# Nanobody replacements against a carboxypeptidase regulatory-like domain

The target was the carboxypeptidase regulatory-like domain-containing protein from a Deltaproteobacteria bacterium.

Target sequence: MSFARLLAPLALLSAFTACFEKEVGCDDYAAASVQLALVNEAGDPVSGASVIATTEDGDIVCEDWDSSGVYTCGYEVSGLFVITIEAEGYDPLELELEVGLTDDECHVETVQATVVLIAPAP

Starting nanobody, numbered sequentially along the chain: QVQLQESGGGLVQTGGSLRLSCKASGRTSGIDAVAWSRQAPGKQREFVASIGWNVNVTYYSGSVKGRFTVSRDNAKETVYLQMNDLKPEDSAVYYCAAYIPPDENTPGENGLYWGRGTQVTVSS

In silico complex, binder last:
Amino acid sequence: MSFARLLAPLALLSAFTACFEKEVGCDDYAAASVQLALVNEAGDPVSGASVIATTEDGDIVCEDWDSSGVYTCGYEVSGLFVITIEAEGYDPLELELEVGLTDDECHVETVQATVVLIAPAP
Amino acid sequence: QVQLQESGGGLVQTGGSLRLSCKASGRTSGIDAVAWSRQAPGKQREFVASIGWNVNVTYYSGSVKGRFTVSRDNAKETVYLQMNDLKPEDSAVYYCAAYIPPDENTPGENGLYWGRGTQVTVSS
């Protein structure tokens, strides 16, 4: 019995075509996926934390570039984000949130949130 | 000033459930998030869970994740803590706190505003 049919290449071409259709009609800025403002109980920003987002596409280090306490977790990555926050003096936290797309599917709808870090207290 | 009042505490058997309420009143427009913390006798007060006031972002301590759920009802200005599969180590006074961020128009009103607490006791 010989199965000399190689039909797999046609399915791959269809997948490539679908992947390229999302660029038409979009502007060229990149939207942040998640922005977290980490603050202490007084509302002061908390910089220097380890903030790591796990997504379907892999891990993202969330960056606080100007030490403002605002951590940006990726650009134009949608879907489920599981975010681990570790800061000195605080118990570790885990957030779970979903990042969707805009109606025209050109950008993610940025999720912005404040995380109030509450230290153990006597 | 914002004021918070917890309710719904009580005595429950291990494996049972309770739902706590945190009612906000007064100047609630500045609230950004509400958190639950707890303190058992002889222990430090520890974080339990939080929810955004205007954004549905929730987070939990590792000790309660999967058993507790935080939610809110904006019309009632109330945050809830649903506690399931309760264990004796969950026994504590539970406090809610409202976080008010800094605002140039109302300097000095930022920070955490705590309720008076509600007792939860889980018997074995």

All structures and binding outcomes here were computed, not measured.

## Trial 1: N110Y and L112T

Together, the CDR3 replacements N110Y and L112T made a far poorer predicted binder than the starting design. N110 had hydrogen-bonded to the backbone of target A42, while L112 had formed a backbone hydrogen bond with target E41 and packed against E41 and I118. The variant could not be placed reliably, and the two effects could not be separated.

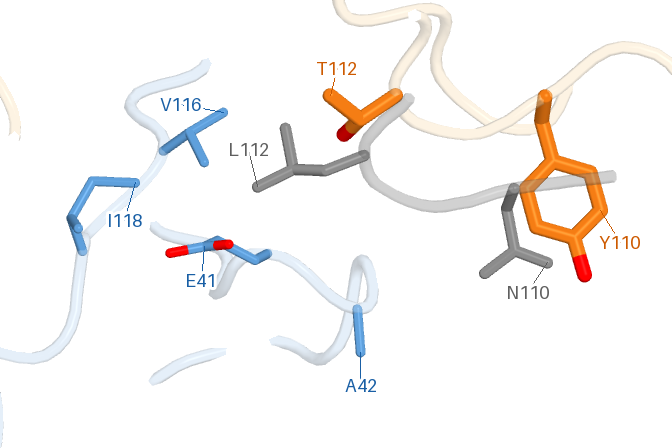
N110Y and L112T near target E41, A42 and I118, with old side chains gray, new ones orange and target residues blue. Each close-up shows one of several predicted models, with close polar atoms joined by dashes; only those that persist from model to model count as bonds in the text.

## Trial 2: L112V

L112V alone was predicted to diminish binding sharply, and the starting design remained the running best. No dependable pose emerged. Valine is shorter than leucine and branches next to the backbone, which may have suited the approach to target E41 poorly in this design.

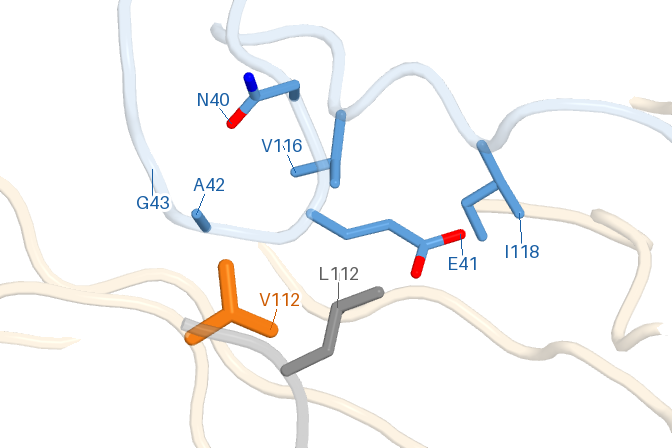
L112V beside target E41, A42 and I118.

## Trial 3: L112A

With L112A, predicted affinity increased, giving a new running best. The pose shifted, and A112 packed against target A42 and made its backbone hydrogen bond there instead of at E41. In CDR1, D32 and A33 gained contacts with target T114, while framework Q39 and Q44 lost theirs with the target's tail. The small side chain probably let the nanobody settle differently.

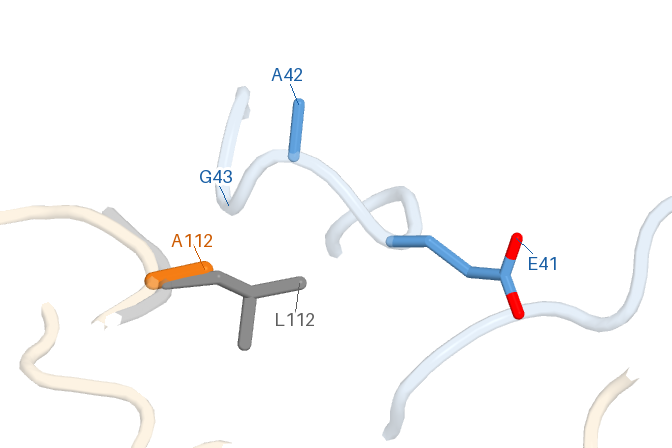
L112A near target E41, A42 and G43, with the old binder laid onto the new pose.

## Trial 4: V57I and P102L

The pair V57I in CDR2 and P102L in CDR3 came out ahead in the prediction and was carried forward. I57 kept valine's hydrophobic contacts with target L95 and L97 but lost A113. Neither residue at binder position 102 touched the target steadily. Framework R45 gained a salt bridge with target E41, but neither replacement could be credited alone.

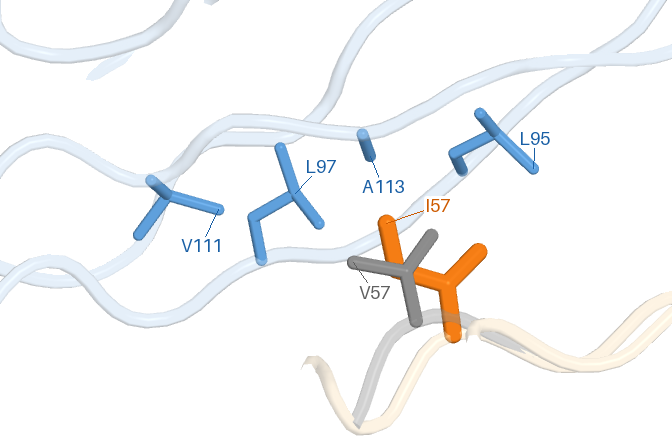
V57I beside target L95, L97 and A113.

## Trial 5: I100P and E104M

Adding I100P and E104M in CDR3 was computed to be favorable, and this variant became the running best. Neither original residue had held a steady contact; P100 only grazed target T114, and M104 made no lasting contact. However, binder L102 now packed against target A37, V39 and P45, suggesting that the loop had rearranged, perhaps stiffened by proline. Packing of binder D32 against target A113, and of binder A112 against A42, was lost.

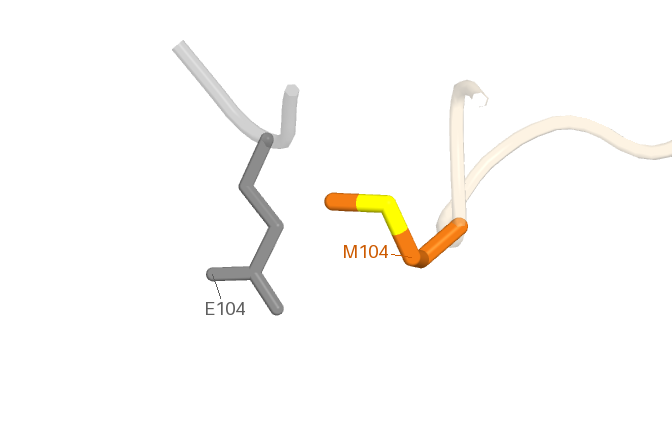
E104M, with the old binder laid onto the new pose and no target residue close enough to draw.

## Trial 6: N110Y

On its own, N110Y left predicted affinity about level with the running best and was not kept. N110 now only brushed target G43 and P45. Tyrosine packed against P45, as aromatic rings often do with proline, but brought no evident gain.

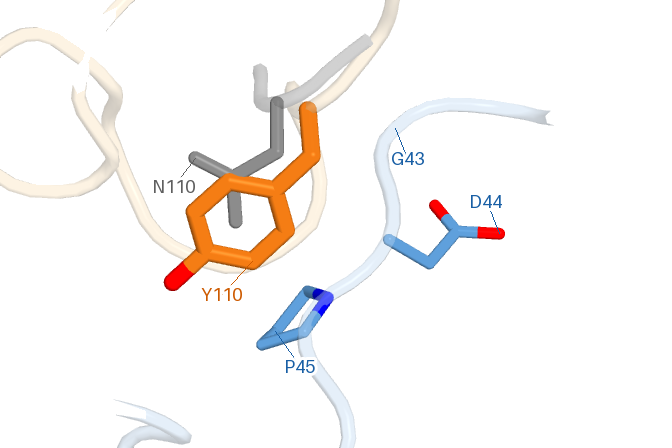
N110Y near target G43, D44 and P45.

## Trial 7: L102M

L102M made little difference to predicted binding and was set aside. Leucine had covered target A37, V39, P45, G69 and V70, whereas methionine retained A37, P45 and V70. This largely nonpolar patch appeared to accept either hydrophobic side chain.

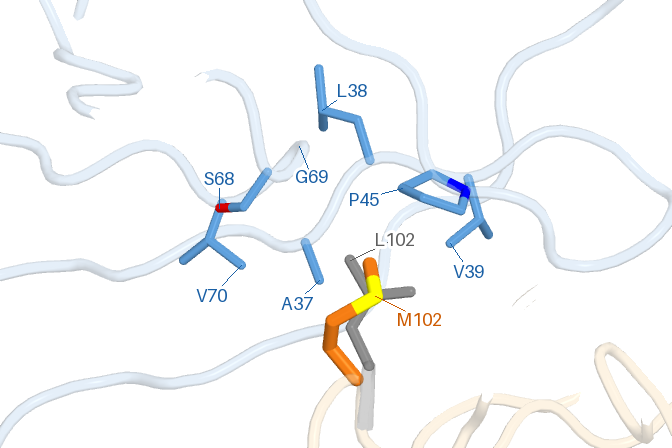
L102M among target A37, V39, P45 and V70.

## Trial 8: V55A and A112V

V55A in CDR2, combined with A112V, came out about even in the prediction, so the running best stood. A55 exchanged packing against target V111 for glancing contacts. V112 lost the backbone hydrogen bond with target A42, while binder D32 regained packing against A113. Valine at 112 was tolerated here, unlike in trial 2, so its effect apparently depended on the surrounding sequence and pose.

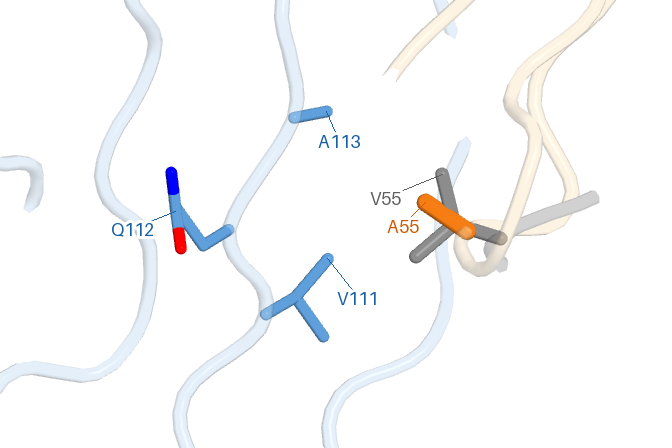
V55A near target V111, Q112 and A113.

## Trial 9: Y99F and A112G

Predicted affinity decreased greatly with Y99F and A112G, both in CDR3. Y99 had packed against target V39, E41, G43 and V116 and hydrogen-bonded to the E41 backbone. Phenylalanine, lacking the hydroxyl, kept only the packing against E41 and V116, and G112 lost the bond to target A42. The pose shifted, and framework S37 lost its hydrogen bond to E41. Either replacement could have loosened the hold on this target loop.

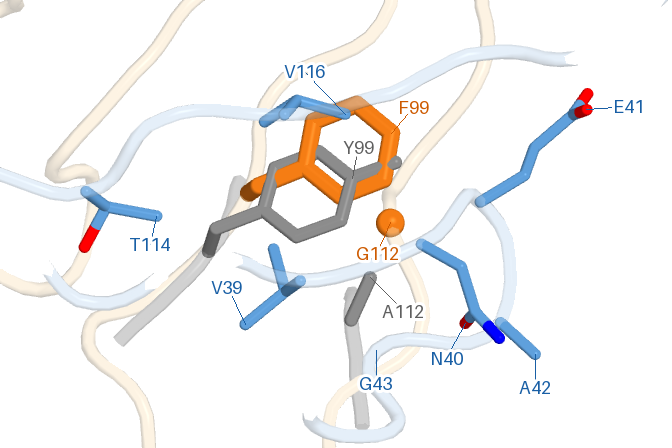
Y99F and A112G around target V39, E41, A42 and V116.

## Trial 10: D32T and Y59M

The variant with D32T in CDR1 and Y59M in CDR2 was a much poorer predicted binder. T32 still hydrogen-bonded to target T114 but lost aspartate's packing and its bond to that residue's backbone. M59 kept target L93 and V115 but gave up L95, I118 and tyrosine's hydrogen bond to the V116 backbone. Both sites therefore lost a bond to the same target strand, and either may have mattered.

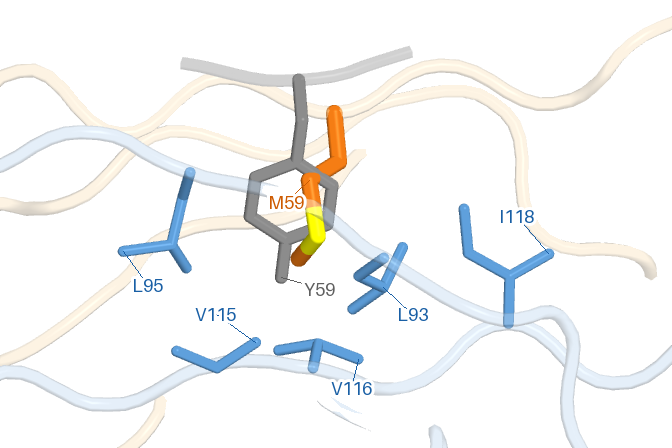
Y59M beside target L93, L95, V115 and V116.

## Trial 11: L102V

For L102V, predicted binding was essentially unchanged, and leucine was retained. The shorter valine reached only target A37 and V70. As with methionine, partial coverage of this patch seemed sufficient.

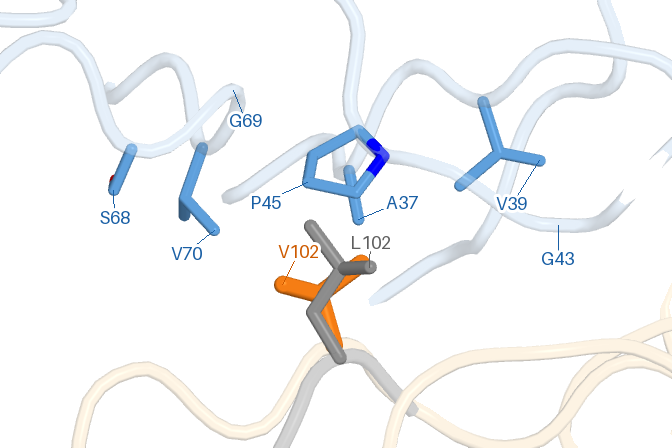
L102V near target A37, V39, P45 and V70.

## Trial 12: Y99M

The single replacement Y99M was computed to be highly unfavorable. No trustworthy pose was found. Methionine offers neither a flat ring to lie against target V39 and V116 nor a hydroxyl for the E41 backbone, which suggested that hydrophobicity alone was not enough here.

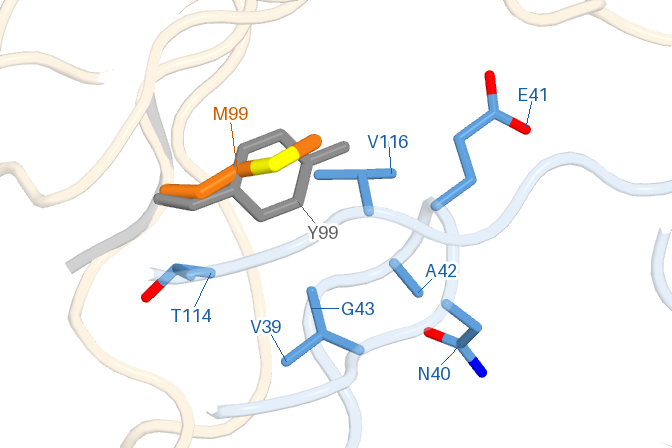
Y99M near target V39, E41 and V116, with the variant laid onto the earlier design's pose.

## Trial 13: Y99K and L102Q

Y99K with L102Q came out far behind in the prediction. The nanobody took a different pose, with K99 packing against target W65 and hydrogen-bonding to T72 and Y75, and Q102 hydrogen-bonding to target Q35. Charged and polar side chains were probably ill suited to the largely nonpolar surface that Y99 and L102 had covered, though their separate effects were unknown.

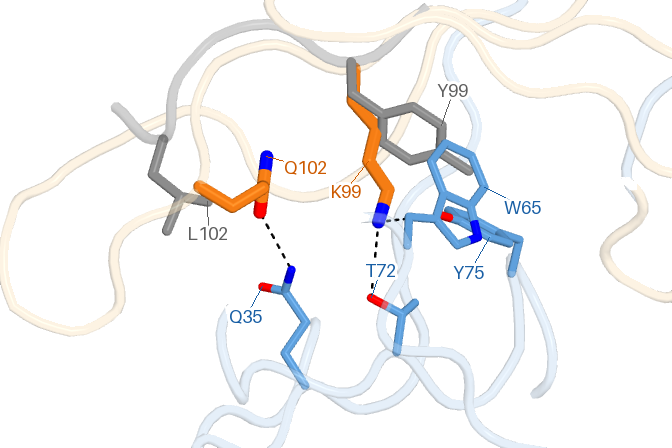
Y99K and L102Q near target Q35, W65, T72 and Y75, with the old binder laid onto the new pose.

## Trial 14: S50P and Y59F

The CDR2 replacements S50P and Y59F were predicted to diminish binding greatly. P50 lost serine's faint contact with target V116. F59 still packed against target L93, L95 and V115 but lost I118 and the hydrogen bond to the V116 backbone. The missing hydroxyl was a plausible cause, although proline may also have strained the nanobody's backbone.

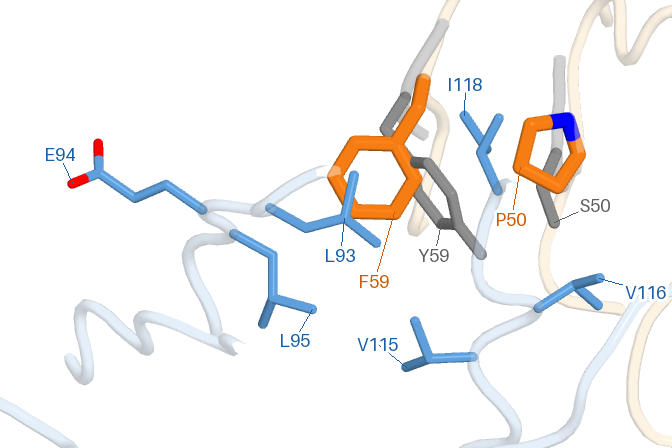
Y59F and S50P near target L93, L95, V115 and V116.

## Trial 15: Y59S

Y59S by itself gave a far poorer predicted binder. Serine only skimmed target L93 and V116, and new packing of binder V55 against A113 did not compensate. Serine has a hydroxyl, but it was presumably too short to reach the V116 backbone or cover the neighboring hydrophobic residues.

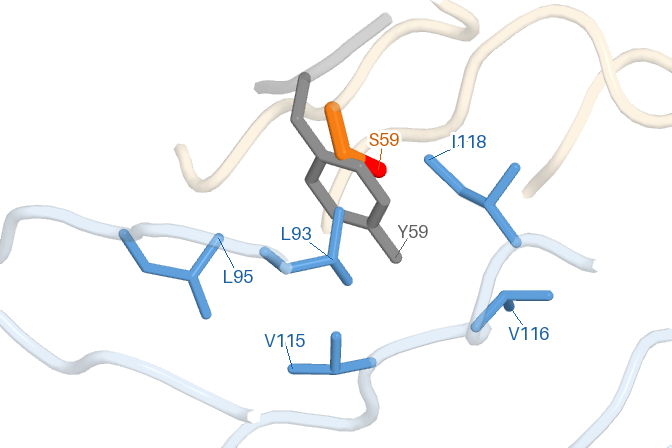
Y59S near target L93, L95, V115 and V116.

## Trial 16: Y99M and P101Q

With Y99M and P101Q in CDR3, predicted affinity decreased steeply. P101 had only lightly touched target Q112 and T114, and the variant had no reliable pose. Y99M alone had already had this effect, so little could be inferred about glutamine.

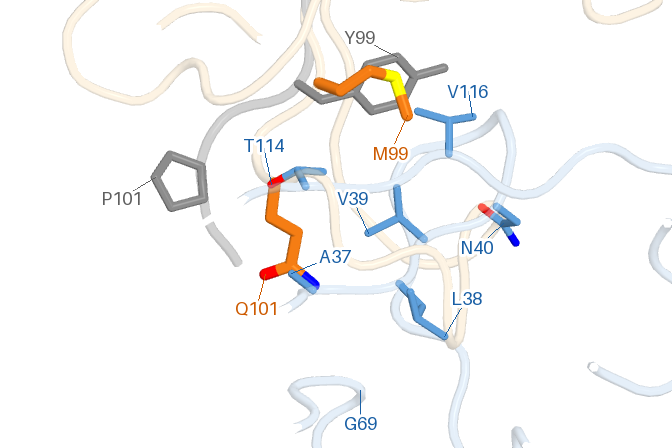
Y99M and P101Q near target V39, T114 and V116, with the variant laid onto the earlier design's pose.

## What the predictions favored

The overall best was the trial 5 design, carrying V57I, I100P, P102L, E104M and L112A. It was a far better predicted binder than the start, with a confidently modelled interface.

Final sequence: QVQLQESGGGLVQTGGSLRLSCKASGRTSGIDAVAWSRQAPGKQREFVASIGWNVNITYYSGSVKGRFTVSRDNAKETVYLQMNDLKPEDSAVYYCAAYPPLDMNTPGENGAYWGRGTQVTVSS

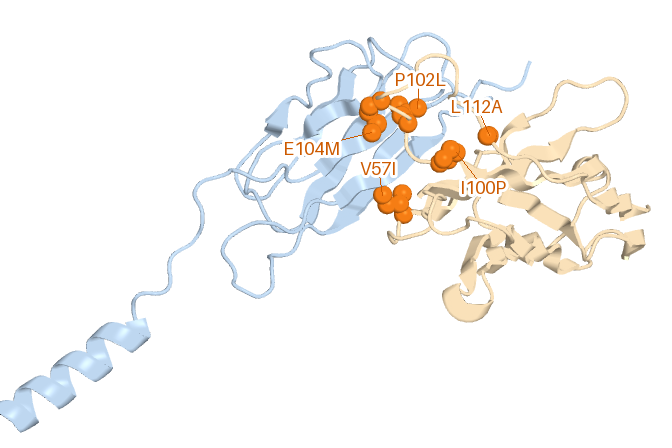
The final complex, with the target pale blue, the binder pale orange and the side chains that differ from the start as orange spheres.

The predictions favored tyrosine at binder positions 59 and 99, each pairing hydrophobic packing with a hydrogen bond to the target backbone. Y59 covered target L93, L95, V115 and I118 and bonded to V116, while Y99 covered V39 and V116 and bonded to E41. Around them, binder D32 hydrogen-bonded to target T114, S37 and R45 engaged the acidic E41, and F47 and I57 added nonpolar packing.

At binder position 102, leucine, methionine and valine served about equally against target A37 and V70. At 112, alanine was favored over the original leucine, while valine depended on context. Positions 55 and 110 appeared more tolerant. The predictions argued most clearly against replacing either tyrosine: every variant that did so, alone or with another replacement, was computed to bind far more weakly.